Designing a minibinder against a bacterial YegP family protein

How does a small protein hold on to a surface that mixes open strand edges, nonpolar patches and charged side chains? That was the problem posed by this site on a bacterial YegP family protein. A partner had to offer hydrogen bonds to the backbone while also suiting the shapes and charges around it.

The target sequence was: MESVRKNAVAANLEDQTVEGFETQKNPKFEVYQDKKGEYRFRLKSSNGQIIAVGEGYKAKAGCLNGIESIKKNAPEADVKEV

The starting design, a 71-residue minibinder, was: MPYIMKTNDGILIPYFDKNGDLIVIYITPKETRIFRVPRDLTKDGYAVVIDPEKDKFYIFSVKRKKFYELN

Here is the predicted structure of the unmutated complex.
């Protein structure tokens, strides 16, 4: 959890679904489409490690909402057990 | 065909079982781990969170706005 707390708020957004997108520096959220055309994200830490991967969304807005929810809730998160 | 999430050392294979619970299979060359996540936690979206230094996994629940440790 410490890596997500550290990296999520500082992370840039690299929306790879936009034609001609510009590569962003880590830490970053990468937004992409999978083979079925669903929108997904991954969070890369400052050293380039993958520290979060999102589920597929039919609309980009759902994917972006997931990213914003992580950014809002990671800094002070108390971890629960399943 | 299930979706395969690439990770630093292996892959994650998430899928929903017949009851709607999320099954996450983590596969590396050296091990396989299987996690079950109750459907209530994933209903409005989820993310798998990875702590590679502590070798721990979490689910972020969009609905609950909370992180849950997987065991």
């Amino acid at each position: 959890m410490e890596s997500v707390r550290k990296n999520a708020v500082a992370a840039n957004l690299e929306d790879q679904t936009v034609e001609g997108f510009e590569t962003q520096k880590n830490p970053k959220f990468e937004v992409y489409q999978d083979k079925k055309g669903e929108y997904r994200f991954r969070l890369k830490s400052s050293n380039g490690q993958i520290i979060a991967v999102g589920e597929g969304y039919k609309a980009k807005a759902g994917c972006l909402n997931g990213i914003e929810s992580i950014k809002k809730n990671a800094p002070e998160a108390d971890v629960k057990e399943v | 065909m299930p979706y395969i999430m690439k990770t630093n050392d292996g892959i994650l294979i998430p899928y929903f079982d017949k009851n709607g619970d999320l099954i996450v299979i983590y596969i590396t060359p050296k091990e396989t781990r299987i996690f079950r996540v109750p459907r209530d936690l994933t209903k409005d979206g989820y993310a798998v969170v990875i702590d590679p230094e502590k070798d721990k996994f979490y689910i972020f629940s969009v609905k609950r706005k909370k992180f849950y440790e997987l065991n």

All structures and outcomes here were computed, not measured, with each change judged by how favorable the predicted interface looked.

In the starting model, the binder's fourth strand paired with the target backbone from Ile51 to Glu55, and its sixth strand with target Lys80 and Val82. Its fifth strand laid aromatic side chains against the target. Each variant was made from, and compared with, the best design so far, which I will call the working design.

For the F60Y variant, the predicted strength of binding persisted. Binder Phe60, on the fifth strand, lay against Ser69, Ile70 and Asn73 of a target helix. Tyrosine kept those contacts and added hydrogen bonds to Ser69 and Asn73, which perhaps only repaid the cost of taking its hydroxyl out of water. Phenylalanine stayed.

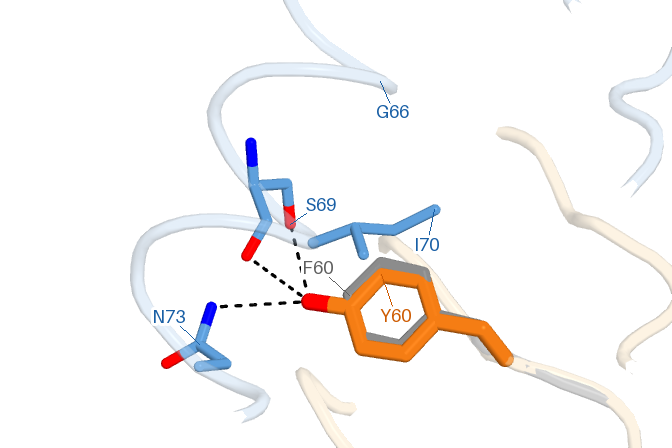
F60Y is shown with the old side chain in gray, the new one in orange, and target Gly66, Ser69, Ile70 and Asn73 in blue. Here and below, any dashes link polar atoms that lie close in one sampled model; the description keeps to bonds found in a majority of the models.

D44S against the working design was a tie in predicted binding. Asp44, in a binder loop, only grazed target Glu55 and Tyr57, and serine made no lasting contact, so little seemed to depend on it. The replacement was dropped.

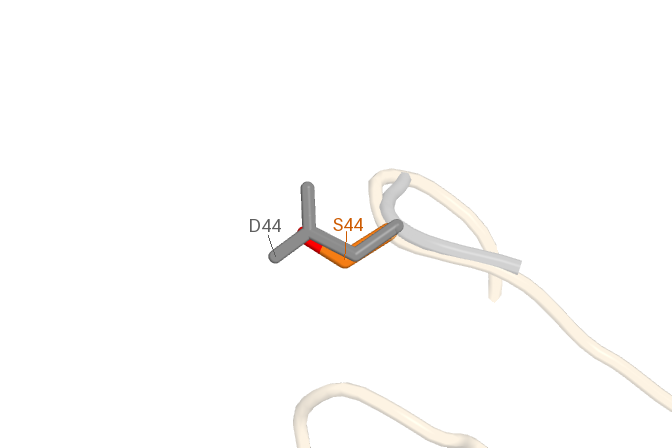
D44S, with no target residue close enough to draw.

With Y68P in place, the binder was predicted to fall far short of the working design. Binder Tyr68, on the sixth strand, had rested on target Lys80 and Val82, but the variant could not be placed on the target with confidence. Proline lacks an amide hydrogen and restricts the backbone, so it may have distorted this pairing strand. Tyrosine was retained.

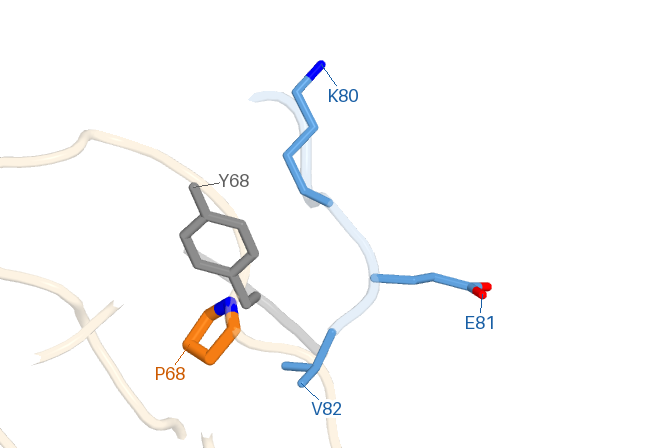
Y68P, laid onto the earlier design's pose, beside target Lys80, Glu81 and Val82.

A47Y yielded a binder expected to grip the target far less firmly. Binder Ala47, on the fourth strand, sat against target Phe41. Tyrosine also reached target Gly54, Gly66 and Ile70, but neighboring binder Tyr46 lost its backbone pairing with target Glu55. The ring probably crowded a tight space, and alanine stayed.

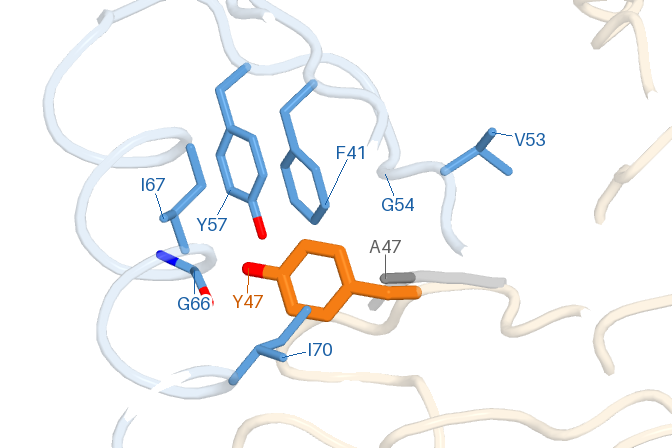
A47Y among target residues including Phe41, Gly54, Gly66 and Ile70.

For the P38I variant, computed binding strength shrank sharply. Pro38, in a binder loop, had touched target Val82, whereas with isoleucine no reliable arrangement of the complex emerged. Both side chains are nonpolar, so what mattered may have been the way proline shaped the loop. Proline was kept.

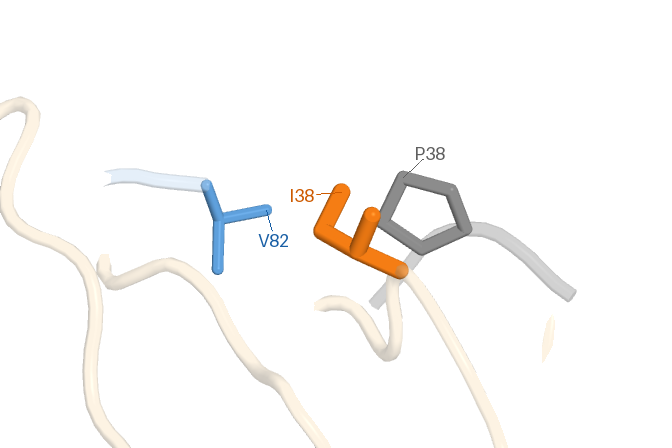
P38I, laid onto the earlier design's pose, beside target Val82.

T42L against the working design came out even in modelled binding. Threonine and leucine alike only brushed target Glu55 from this binder loop, which apparently left the added hydrocarbon little to bury. Threonine remained.

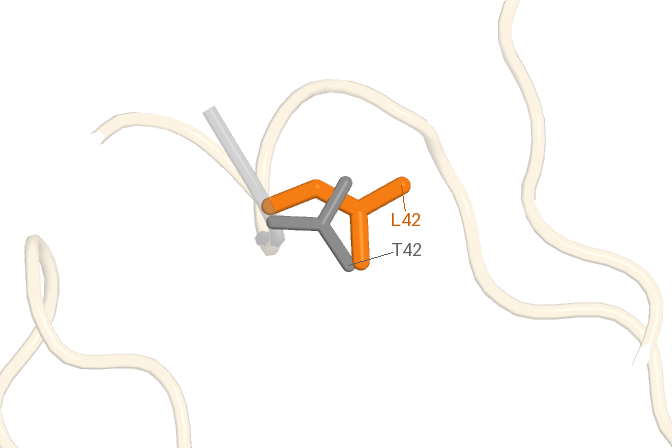
T42L, with no target residue within drawing distance.

With K66S in place, the binder was predicted to outbind the working design. Binder Lys66, on the sixth strand, had held its positive charge close to that of target Lys80. Serine kept the contact without the charge, plausibly relieving a repulsion. Binder Phe67 gained a backbone hydrogen bond with target Asp78, while binder Glu69 lost its own with target Val82. Binder Val62 and Lys65 also settled against target Ser69 and Asn73, respectively. This variant became the working design.

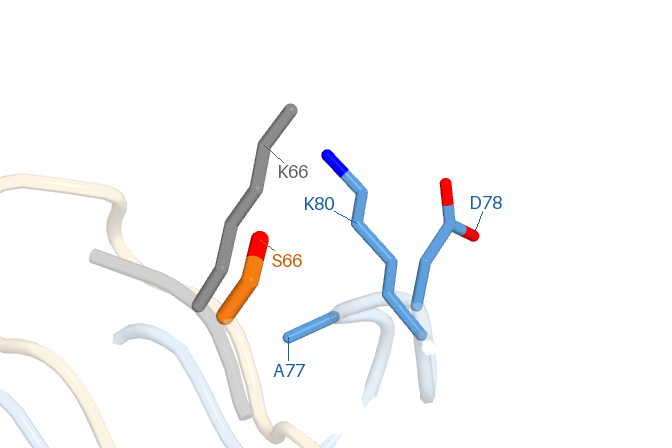
K66S beside target Ala77, Asp78 and Lys80.

Y46D gave a binder predicted to hold the target far less firmly. Binder Tyr46, on the fourth strand, had lain against target Glu55 and hydrogen-bonded to it through its backbone. Aspartate kept only the pairing between backbones, and binder Val48 lost its packing against target Val53, although some contacts formed elsewhere. Trading a ring for a negative charge beside a glutamate was the likely cost, and the replacement was discarded.

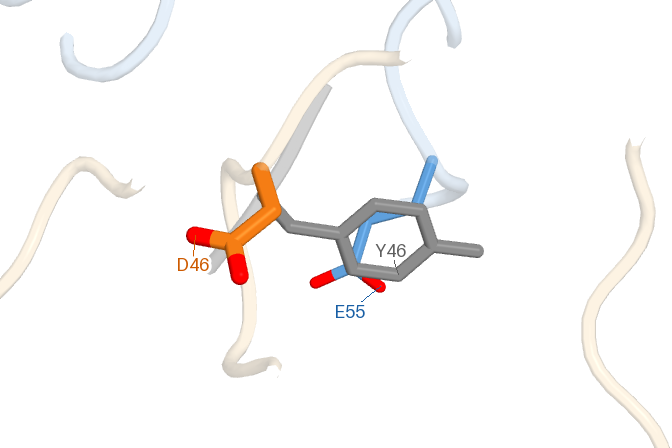
Y46D beside target Glu55.

For the F60L variant, the expected strength of binding shrank. Where binder Phe60 had spanned target Ser69, Ile70 and Asn73, leucine reached only Ile70. Since tyrosine had been tolerated, this helix face seemed to prefer a broad aromatic ring. Phenylalanine again stayed.

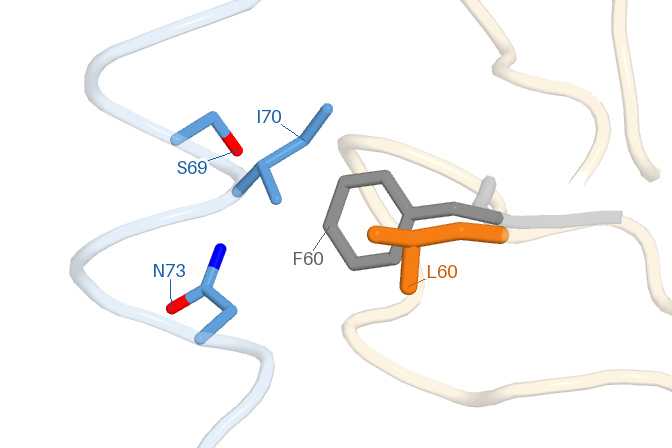
F60L against target Ser69, Ile70 and Asn73.

Between Y58I and the working design, the predicted advantage went heavily to the working design. Isoleucine, on the fifth strand, touched target Met1 and Val79 as tyrosine had, so the local contacts did not explain the loss. Elsewhere, binder Pro52, Val62 and Lys65 came away from target Gln49, Ser69 and Asn73, hinting that the ring helped seat the whole binder. Tyrosine was kept.

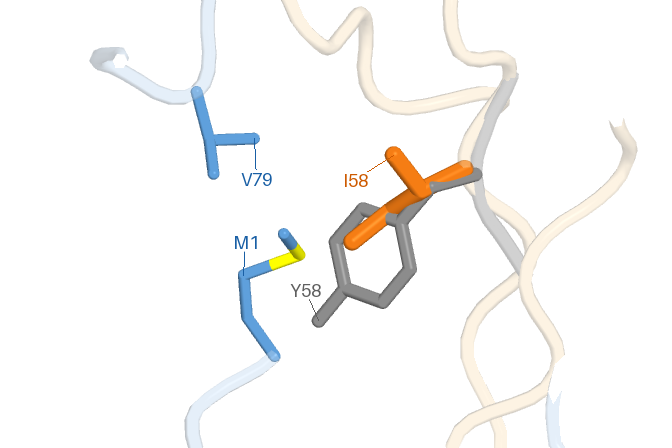
Y58I against target Met1 and Val79.

With S66A in place, the binder appeared to match the working design in computed binding. Binder Ser66 had leaned on target Lys80, while alanine merely skimmed it, along with Ala77 and Asp78. This suggested that the earlier gain came from removing lysine more than from adding a hydroxyl. Serine was carried forward.

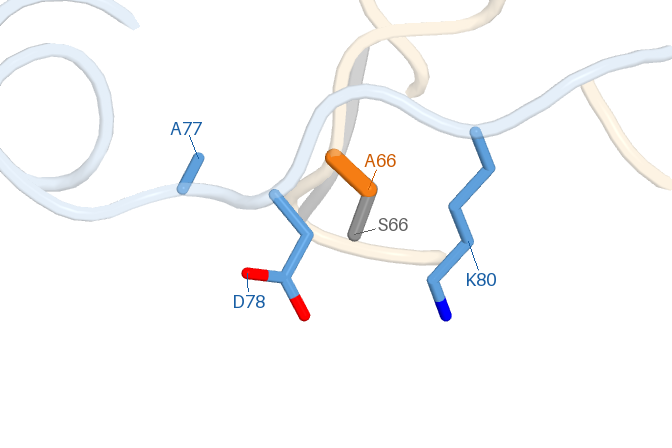
S66A near target Ala77, Asp78 and Lys80.

P52A yielded a binder expected to grip about as firmly as before. Pro52, in a binder loop, had touched target Gln49 and Ile51, and alanine made no consistent contact. Either that packing was worth little, or a regained hydrogen bond from the binder's Gly45 backbone to target Glu55 offset it. Proline remained.

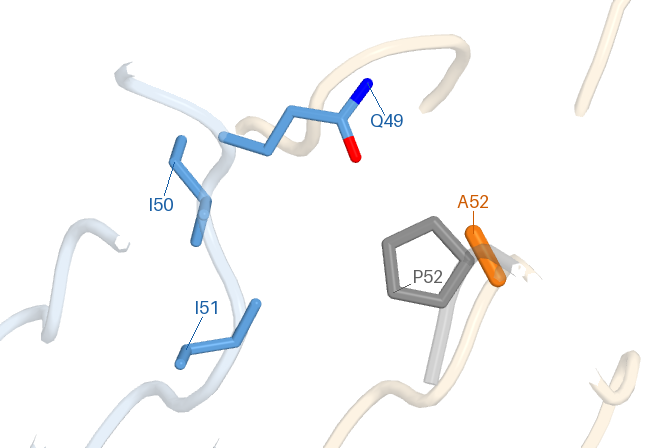
P52A near target Gln49, Ile50 and Ile51.

For the V62L variant, the predicted strength of binding grew. Val62, in a binder loop, had rested on target Ser69, whereas leucine only lightly touched target Tyr57, Gly66, Ser69 and Ile70, which hardly explained the gain. The interface may have settled differently, since binder Val49, Phe60 and Phe67 now reached target Met1, Ala74 and Arg5, respectively. However, binder Phe60 left target Ser69, and binder Tyr46 lost its backbone pairing with target Glu55. The replacement joined the working design.

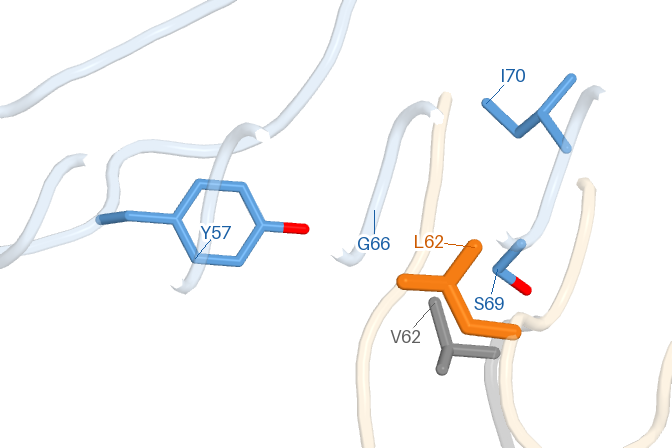
V62L near target Tyr57, Gly66, Ser69 and Ile70.

Between M5A and the working design, the advantage in modelled binding went to the variant. Met5, in a binder loop, had pressed on target Val53, which alanine scarcely reached. Meanwhile binder Tyr3, already hydrogen-bonded to target Tyr32, now packed against it too. Trimming the long, flexible side chain may have let that ring move closer. Alanine was carried forward.

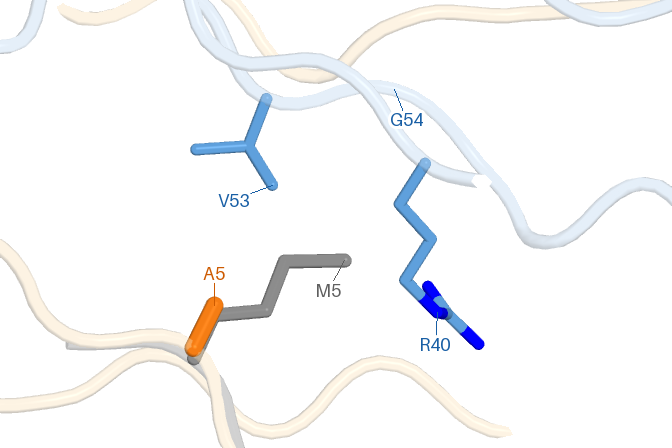
M5A near target Arg40, Val53 and Gly54.

With E69D in place, the binder was predicted to equal the working design. Binder Glu69, on the sixth strand, paired with target Lys80 backbone to backbone, and aspartate did the same, so side-chain length seemed unimportant. Glutamate stayed.

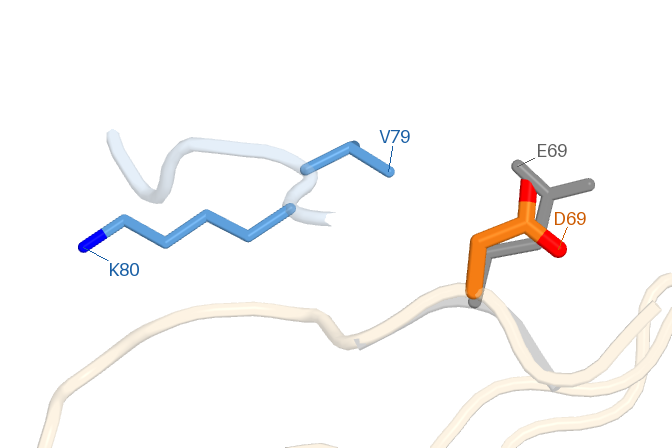
E69D beside target Val79 and Lys80.

L62I produced a binder computed to hold on about as firmly. In the working design, binder Leu62 had by then come to rest on target Ile70, and isoleucine lay against target Ser69 instead. Either isomer apparently served, and leucine was retained.

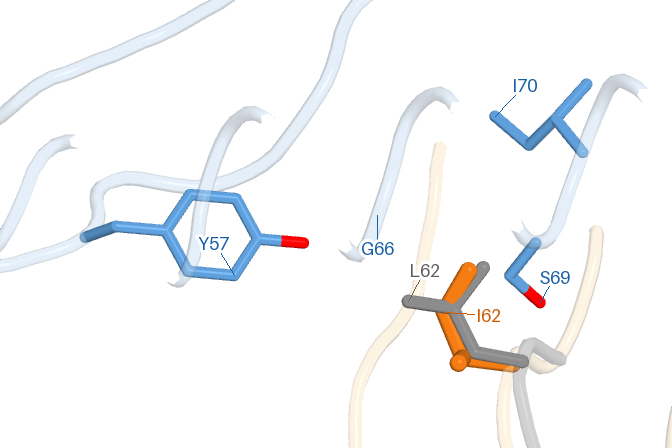
L62I near target Tyr57, Gly66, Ser69 and Ile70.

For the F67W variant, predicted binding strength fell steeply. Binder Phe67, on the sixth strand, nestled among target Met1, Val4, Arg5, Ala74, Ala77 and Val79. Tryptophan kept these contacts and the backbone pairing, adding packing against target Asp78 and a hydrogen bond to the Ala74 backbone. Yet binder Tyr3, Asn8 and Val49 lost their packing against target Tyr32, Ile50 and Met1. The larger ring may have levered other parts of the binder away, and phenylalanine stayed.

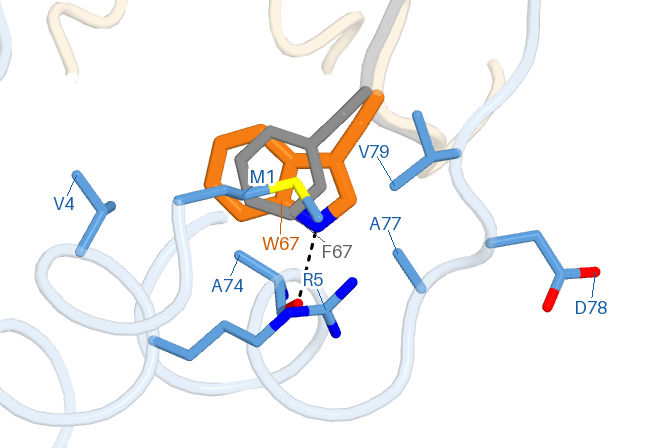
F67W among target Met1, Val4, Arg5, Ala74, Ala77, Asp78 and Val79.

The best design overall carried K66S, V62L and M5A. It was predicted to bind far better than the starting design, and its interface was modelled with confidence.

Its sequence was: MPYIAKTNDGILIPYFDKNGDLIVIYITPKETRIFRVPRDLTKDGYAVVIDPEKDKFYIFSLKRKSFYELN

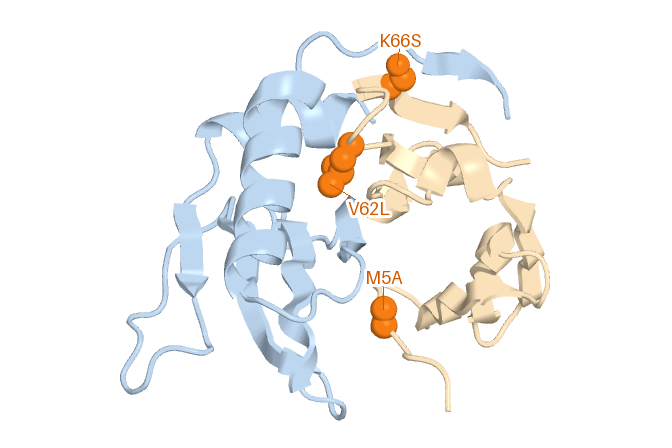
The final complex, with the target in pale blue, the binder in pale orange, and the side chains changed by M5A, V62L and K66S as orange spheres.

So what did this target want? The predictions favored a binder that paired its backbone with two target segments, through binder Val48 and Ile50 on one side and Phe67 and Glu69 on the other. Around that frame they favored aromatic side chains on the binder: phenylalanine at 67 in its largely nonpolar pocket, tyrosine at 46 and 58, and either ring at 60. They also favored small residues at binder positions 5 and 47, a small neutral one at 66 opposite target Lys80, and leucine or isoleucine at 62. Binder Pro38 and Tyr68 were best left alone, though each faced only one alternative, while positions 42, 44, 52 and 69 tolerated the replacements tried.

The predictions argued against like charges facing target Lys80 or Glu55, proline within a pairing strand, and oversized rings at binder positions 47 and 67, even when those rings touched more of the target.